Scientist: The target is a PH domain-containing protein from a Chloroflexota bacterium, possibly just one domain of it. The site is mostly helical, with a few loop residues.

Target sequence: MNTPADHIAWVRTLIALSPVVAGHRIIRETVEETVAIYRYRVTLLDSSLLEMSERVAQRGTGVVVTKYSFHWQDSSGNLIARWDTAPHHLSLPTFPHHIHDGGEANIQPHAQVSIADVLVEIARRLQERR

Starting nanobody, the binder: QVQLVESGGGLVQPGGSLRLSCAASGFTFSYYFMAWFRQAPGKEREGVSWLSPSGVVTTYVDSVKDRFTISRHNANNTVYLQMNMLKPEDTAIYYCAANILLPLKLAPKDVDYWGQGTQVTVSS

In silico complex, binder last:
């Protein structure tokens, strides 16, 4: 059986062991038997920031992520990309999942992602900038 | 305790198809990056493809791109490699692999768990 607490432990493991992460802060974390919510602020090696949040709920023997926001910004606070499930883009074929790429207004369809997918994409983009 | 068991290998003619499966047990499958490696006779083991825990992000070595498809079914703890348009150069032992960390490089030394391998032979 996989629980919301197990999901939180997994997320923290990925942050701790990721080669692109310089540090992190816990902004909010609430872990209950059937629900967990977190918000972490992650500093990346290029001094950019990734603010991560998820709501996770128990479903049967596992968990589902019921909403997420992964907000990546440069050291000046400008949006690089955000993957989220905010319900404002009803016409997208991937609703509610979408990405704001390069700017808030550049909204594109995107498959559901986890923090592992986001960290992979960030690592790829950091390598391309070198 | 941890097991990765490959199946679906065999002998196939050039141009043919095979589907490899890897059944996983003994760990929380949905948390792991999964990968396929192969080792041809006389060569080092090399990465072929990997995918993220969700299955959304995939990577392929150039020589198999557009011919091979990696996928996973987390409910069944199984990862697959669909191999189409097989060539004699694809002849190798194929290994299932699991890693909790992002595989920045498809290097054998970074793998947490290995399967025992399944032989794929492409020959007329």

Colleague: All the structures and binding effects here are computed, not measured. Numbering is sequential along each chain, without an antibody scheme. Each step makes replacements in the best binder so far, the parent, and is compared with it.

Scientist: What does p.Leu104Gln do in CDR3?

Colleague: The modelled interface is essentially unchanged, so the parent stays. Leucine rests against target Pro19, whereas glutamine only grazes it, suggesting that this contact contributes little.

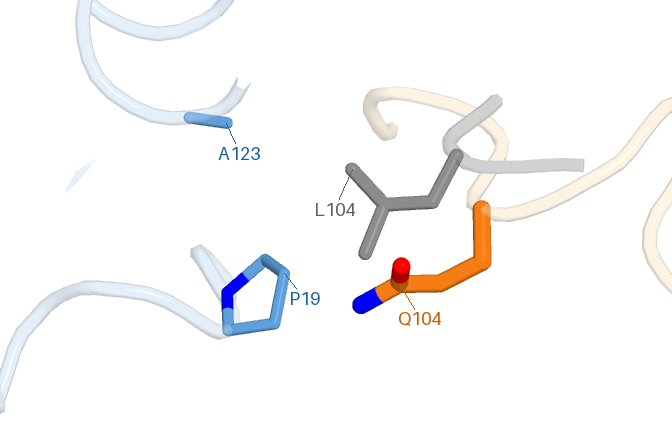
Replacement p.Leu104Gln, with the old side chain gray, the new one orange, and target Pro19 and Ala123 blue. The close-ups each come from a single predicted structure, whose polar contacts are dashed; a bond that most other predictions lack is treated as absent in the text.

Scientist: And p.Phe33Leu in CDR1 with p.Leu102Met in CDR3?

Colleague: The pair is expected to hurt. Both original residues touch target Val120, and the phenylalanine also meets target Ala116. The variant has no reliable pose, so its contacts are unknown.

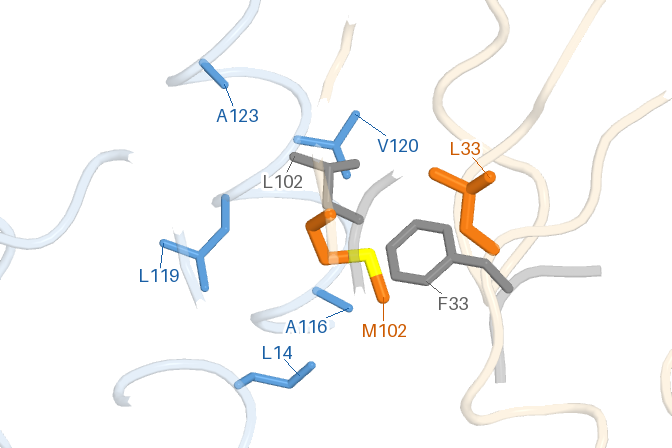
Replacements p.Phe33Leu and p.Leu102Met with target Ala116 and Val120.

Scientist: What about p.Tyr31Arg in CDR1 with p.Ser54Asp in CDR2?

Colleague: That is expected to be a much weaker binder. Tyrosine lies against target Trp10 and hydrogen-bonds to target Asn2 and the His7 backbone, while serine bonds to target Asp117. The variant cannot be placed confidently. Repulsion between the two aspartates is plausible, but either replacement could be responsible.

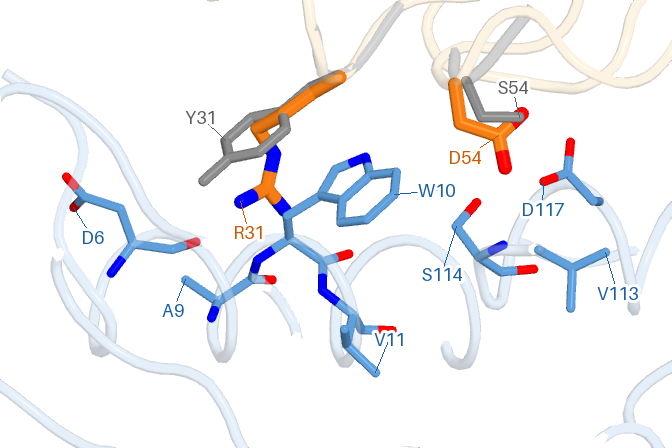
Replacements p.Tyr31Arg and p.Ser54Asp laid onto the parent's pose, with target Trp10 and Asp117.

Scientist: How do p.Phe33Tyr and p.Leu102Ile fare?

Colleague: The modelled interface deteriorates. An added hydroxyl or a shifted branch might disturb the nonpolar fit around target Val120, though there is no dependable pose to show it.

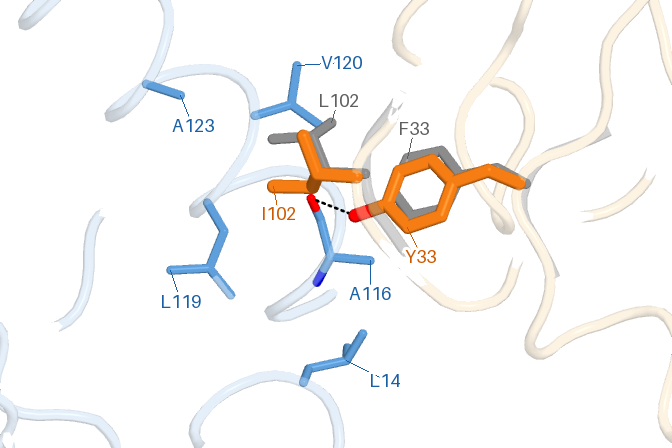
Replacements p.Phe33Tyr and p.Leu102Ile with target Ala116 and Val120.

Scientist: And p.Phe33Leu alone?

Colleague: It is expected to hurt, again leaving the pose uncertain. The flat ring probably covers target Ala116 and Val120 better than the smaller leucine can. This could account for the earlier result with methionine at binder position 102, whose own effect remains unknown.

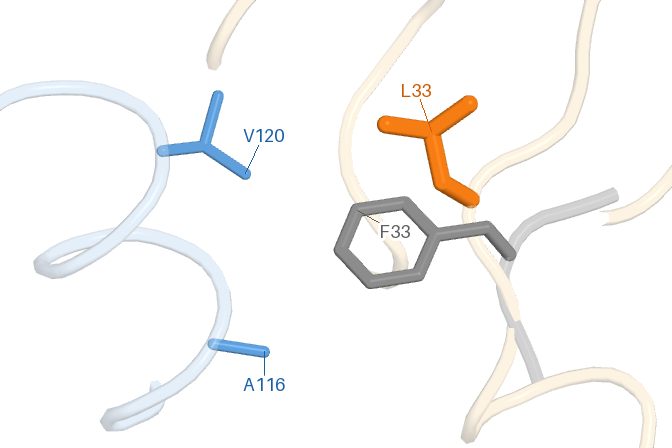
Replacement p.Phe33Leu with target Ala116 and Val120.

Scientist: What happens with p.Leu101Trp in CDR3?

Colleague: The modelled interface improves greatly, and this becomes the parent. Leucine contacts target Leu17, but tryptophan spreads across target Leu14, Leu17, Ser18, Pro19, Leu119 and Val120. Its broad ring bridges the two helices and probably buries more hydrophobic surface, outweighing a lost hydrogen bond from binder Tyr31 to target Asn2.

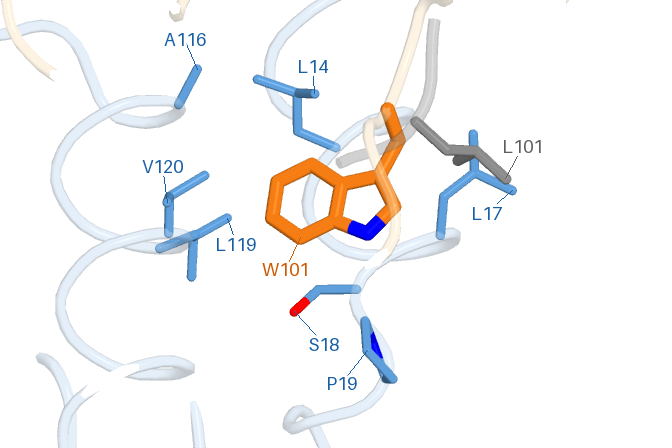
Replacement p.Leu101Trp with target Leu14, Leu17, Pro19, Leu119 and Val120.

Scientist: What of p.Trp50Gly with p.Ser52Thr in CDR2?

Colleague: Together they are expected to help, and both carry forward. Glycine gives up tryptophan's contact with target Val120. Threonine keeps serine's hydrogen bond to target Asp117 and, with its extra methyl, fits against that residue and Val120. Binder Leu104 also reaches that valine. This step cannot apportion the credit.

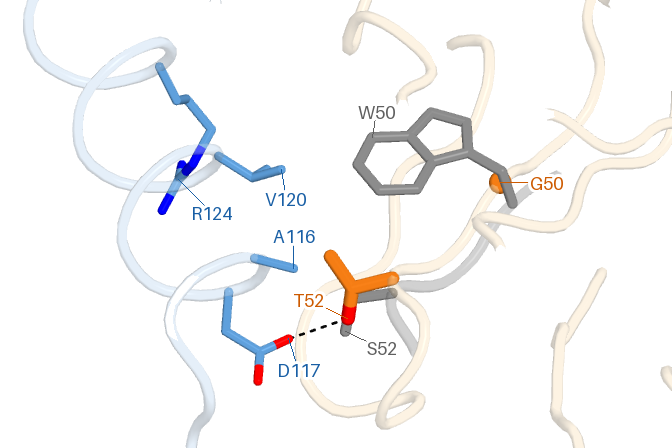
Replacements p.Trp50Gly and p.Ser52Thr with target Asp117 and Val120.

Scientist: And p.Thr52His with p.Pro53Arg?

Colleague: They are expected to hurt badly, and no trustworthy pose emerges. In the parent, threonine bonds to target Asp117 and proline nestles against target Trp10 and Ala116. Larger side chains may not fit, and losing proline may loosen the loop.

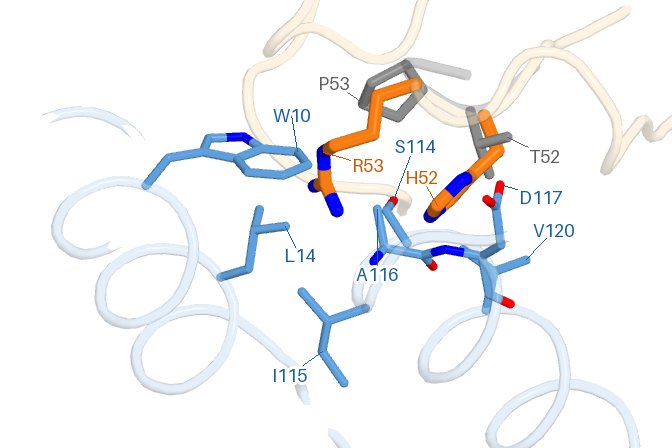
Replacements p.Thr52His and p.Pro53Arg laid onto the parent's pose, with target Trp10, Ala116 and Asp117.

Scientist: How about p.Thr52Ile with p.Ile100Tyr in CDR3?

Colleague: This is expected to be a far weaker binder, with its pose unresolved. Isoleucine lacks the hydroxyl that bonds to target Asp117, and tyrosine might crowd target Trp10, which binder Ile100 touches. Either could explain the loss.

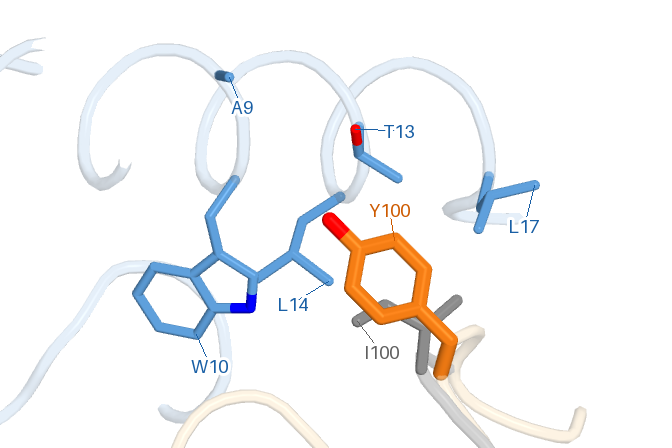
Replacement p.Ile100Tyr laid onto the parent's pose, with target Trp10, Thr13 and Leu17.

Scientist: What follows from p.Tyr31Trp with p.Trp101Asn?

Colleague: The modelled interface deteriorates sharply. Binder Trp31 keeps the contacts with target Trp10 and adds target Asn2 and Asp6. Binder Asn101 touches target Leu17 and bonds to its backbone, but abandons target Ser18, Pro19, Leu119 and Val120. Uncovering that patch is the likelier cause, despite contacts gained elsewhere, although neither replacement is isolated.

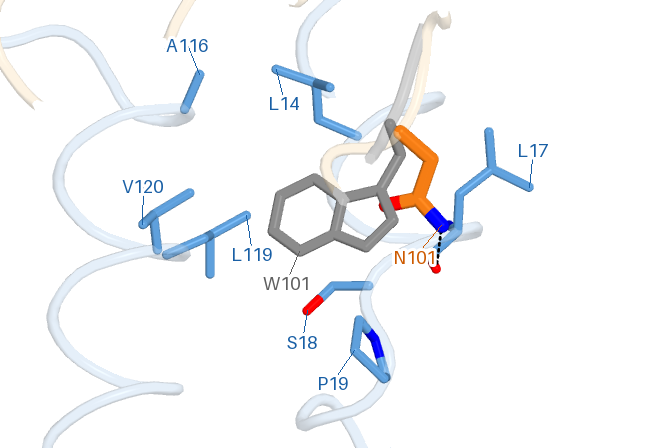
Replacement p.Trp101Asn with target Leu17, Pro19, Leu119 and Val120.

Scientist: And p.Tyr31Gln with p.Ile100Val?

Colleague: The modelled interface holds steady, and the parent stays. Like tyrosine, glutamine leans on target Trp10 and bonds to it through the binder backbone, so a ring seems dispensable. Valine loses isoleucine's contact with that tryptophan and only skims the helix, while binder Val56 gains contact with target Asp117.

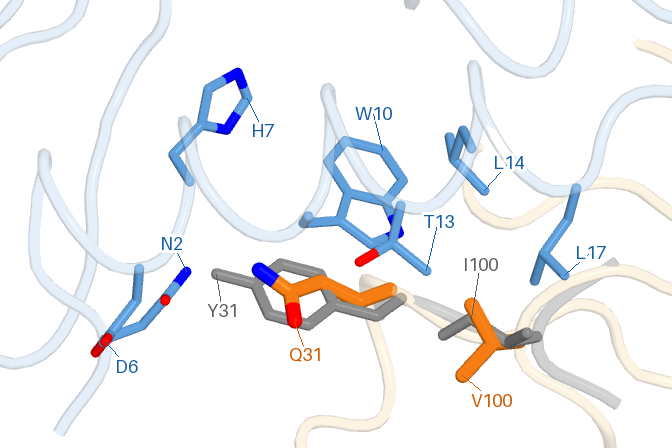
Replacements p.Tyr31Gln and p.Ile100Val with target Trp10, Thr13, Leu14 and Leu17.

Scientist: What do p.Gly50Trp and p.Val56His do in CDR2?

Colleague: The result is expected to be a stronger binder and becomes the parent. The restored tryptophan covers target Val120. Histidine hydrogen-bonds to the backbone of target Gln112, which valine merely brushes. Elsewhere, binder Thr58 gains a backbone bond to target Arg124, binder Ile100 reaches target Leu17, and binder Leu104 trades target Val120 for Ala123. The gain belongs to the pair.

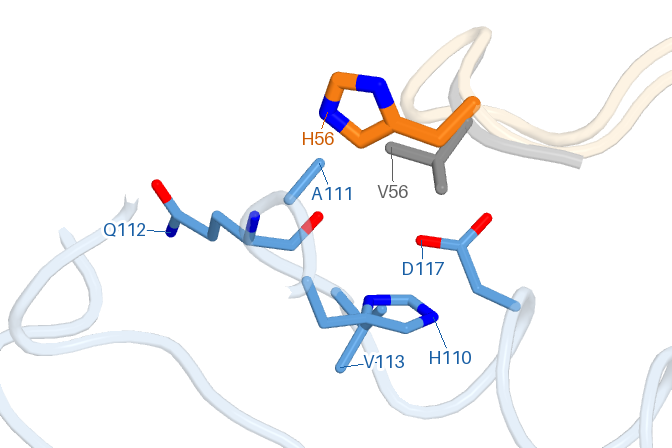
Replacement p.Val56His with target Ala111, Gln112 and Val113.

Scientist: How does p.Ser54Tyr with p.Val57Ser turn out?

Colleague: It is expected to hurt severely. Tyrosine lies along target Gln112, Val113 and Ser114 but forfeits serine's bond to target Asp117. Binder Ser57 scarcely reaches target Asp117 and Val120, where valine sits snugly. The new contacts apparently cannot repay these losses.

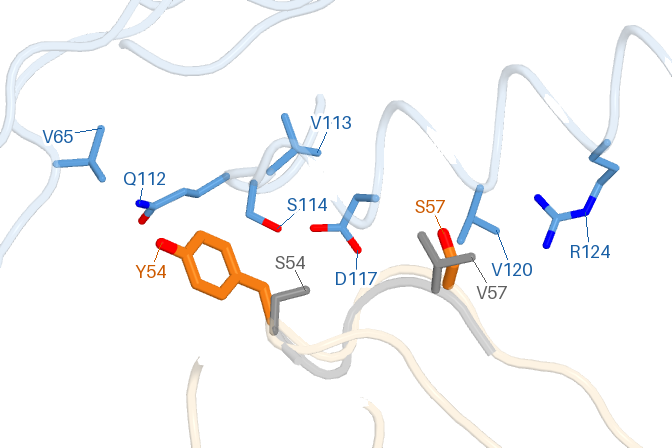
Replacements p.Ser54Tyr and p.Val57Ser with target Gln112, Ser114, Asp117 and Val120.

Scientist: And p.Thr59Ile in CDR2?

Colleague: Predicted binding is about the same, so it is not kept. Threonine's hydrogen bond to target Arg124 gives way to a glancing contact, suggesting that the bond is worth little.

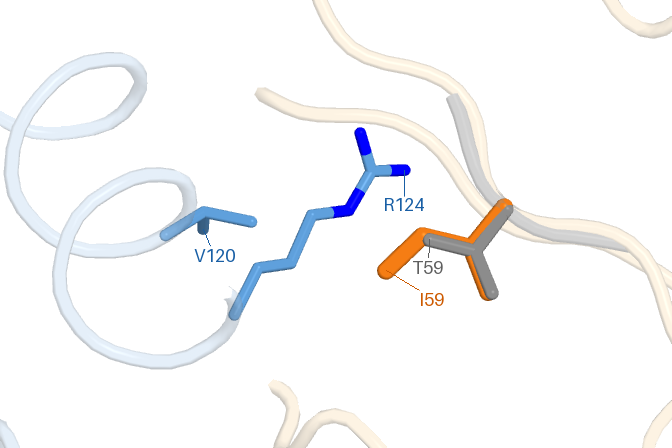
Replacement p.Thr59Ile with target Val120 and Arg124.

Scientist: What about p.Thr28Arg in CDR1 with p.Thr59Gln?

Colleague: They are expected to make little difference, and the parent stands. Arginine exchanges threonine's hydrogen bond to target Asn2 for a salt bridge with target Asp6, while glutamine preserves the bond to target Arg124. Salt bridges often yield little when water competes for the charges, which may apply here.

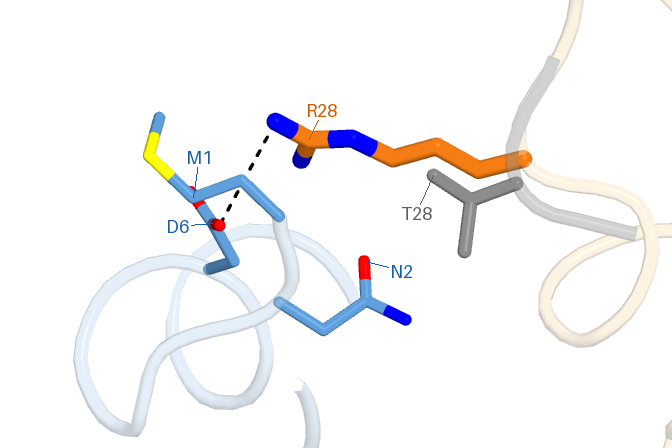
Replacement p.Thr28Arg with target Asn2 and Asp6.

Scientist: And p.Thr58Glu in CDR2?

Colleague: The modelled interface deteriorates greatly. The backbone bond to target Arg124 survives, though binder Ile100 loses touch with target Leu17. The contacts do not explain so large an effect.

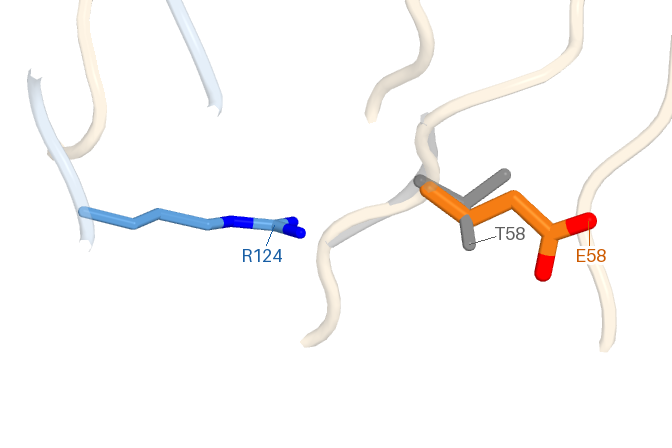
Replacement p.Thr58Glu with target Arg124.

Scientist: What does p.Thr52Ser do?

Colleague: The reversion is expected to give a much weaker binder. Serine still bonds to target Asp117 but loses the close fit against it and target Val120. Binder Tyr31 also loses its bond to target His7, and binder Ile100 its contact with target Leu17. This isolates threonine's methyl group, which seems to help seat this parent.

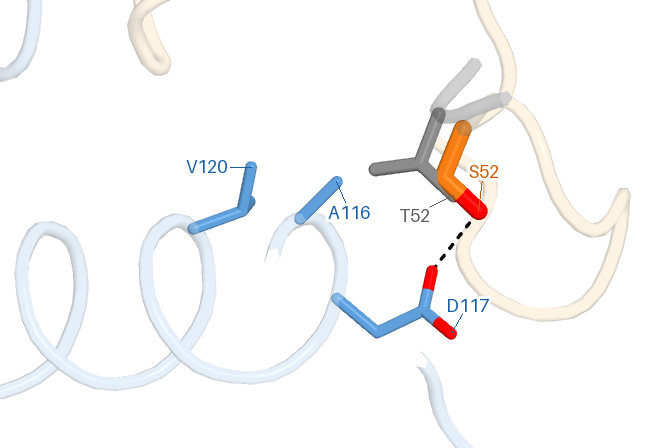
Replacement p.Thr52Ser with target Ala116, Asp117 and Val120.

Scientist: And p.Ser54Tyr with p.Leu104Arg?

Colleague: They are expected to hurt a great deal. Tyrosine again swaps the bond to target Asp117 for contacts with target Gln112 through Ser114. Arginine finds no stable partner, whereas leucine now lies against target Ala123, Arg124 and Gln127. Both tyrosine variants point to the lost bond, but each carries a second replacement.

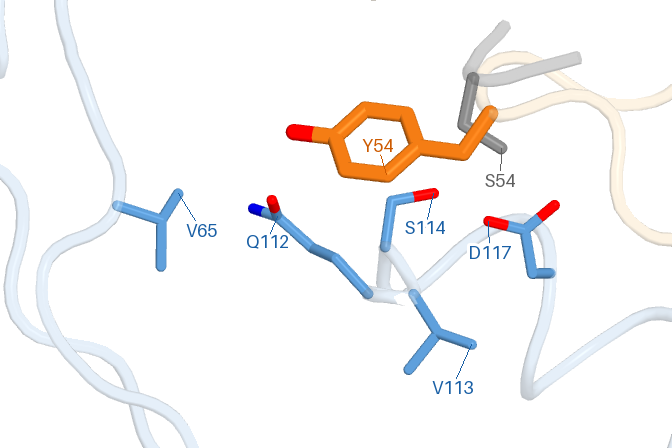
Replacement p.Ser54Tyr with target Gln112, Val113, Ser114 and Asp117.

Scientist: Which design is best overall?

Colleague: The one carrying p.Ser52Thr, p.Val56His and p.Leu101Trp. It is expected to be a far stronger binder than the start, and its interface is confidently modelled.

Final sequence: QVQLVESGGGLVQPGGSLRLSCAASGFTFSYYFMAWFRQAPGKEREGVSWLTPSGHVTTYVDSVKDRFTISRHNANNTVYLQMNMLKPEDTAIYYCAANIWLPLKLAPKDVDYWGQGTQVTVSS

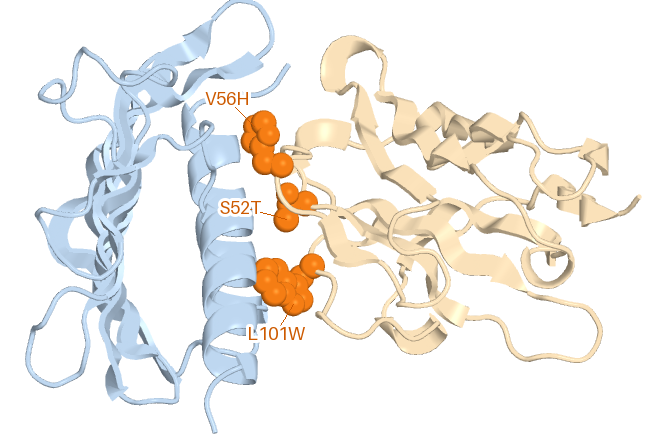
The final complex, with the target pale blue, the binder pale orange and the side chains that differ from the start as orange spheres.

Scientist: So what does this target want from a binder?

Colleague: The predictions favor a broad aromatic, tryptophan, at binder position 101, spanning the patch around target Leu17, Pro19, Leu119 and Val120, with binder Phe33 over target Ala116 and Val120. At target Asp117 they favor small hydroxyl-bearing side chains: binder Thr52, which supplies both a hydrogen bond and a methyl, and probably binder Ser54.

Binder His56 with Trp50 is favored as a pair, and the case for keeping binder Pro53 and Val57 also rests on paired steps. Binder positions 28 and 59 look tolerant, and position 31 accepts glutamine. The predictions argue against leucine at binder position 33, glutamate at 58 and serine at 52, and less directly against bulky or charged residues at 52 to 54 and a small polar one at 101.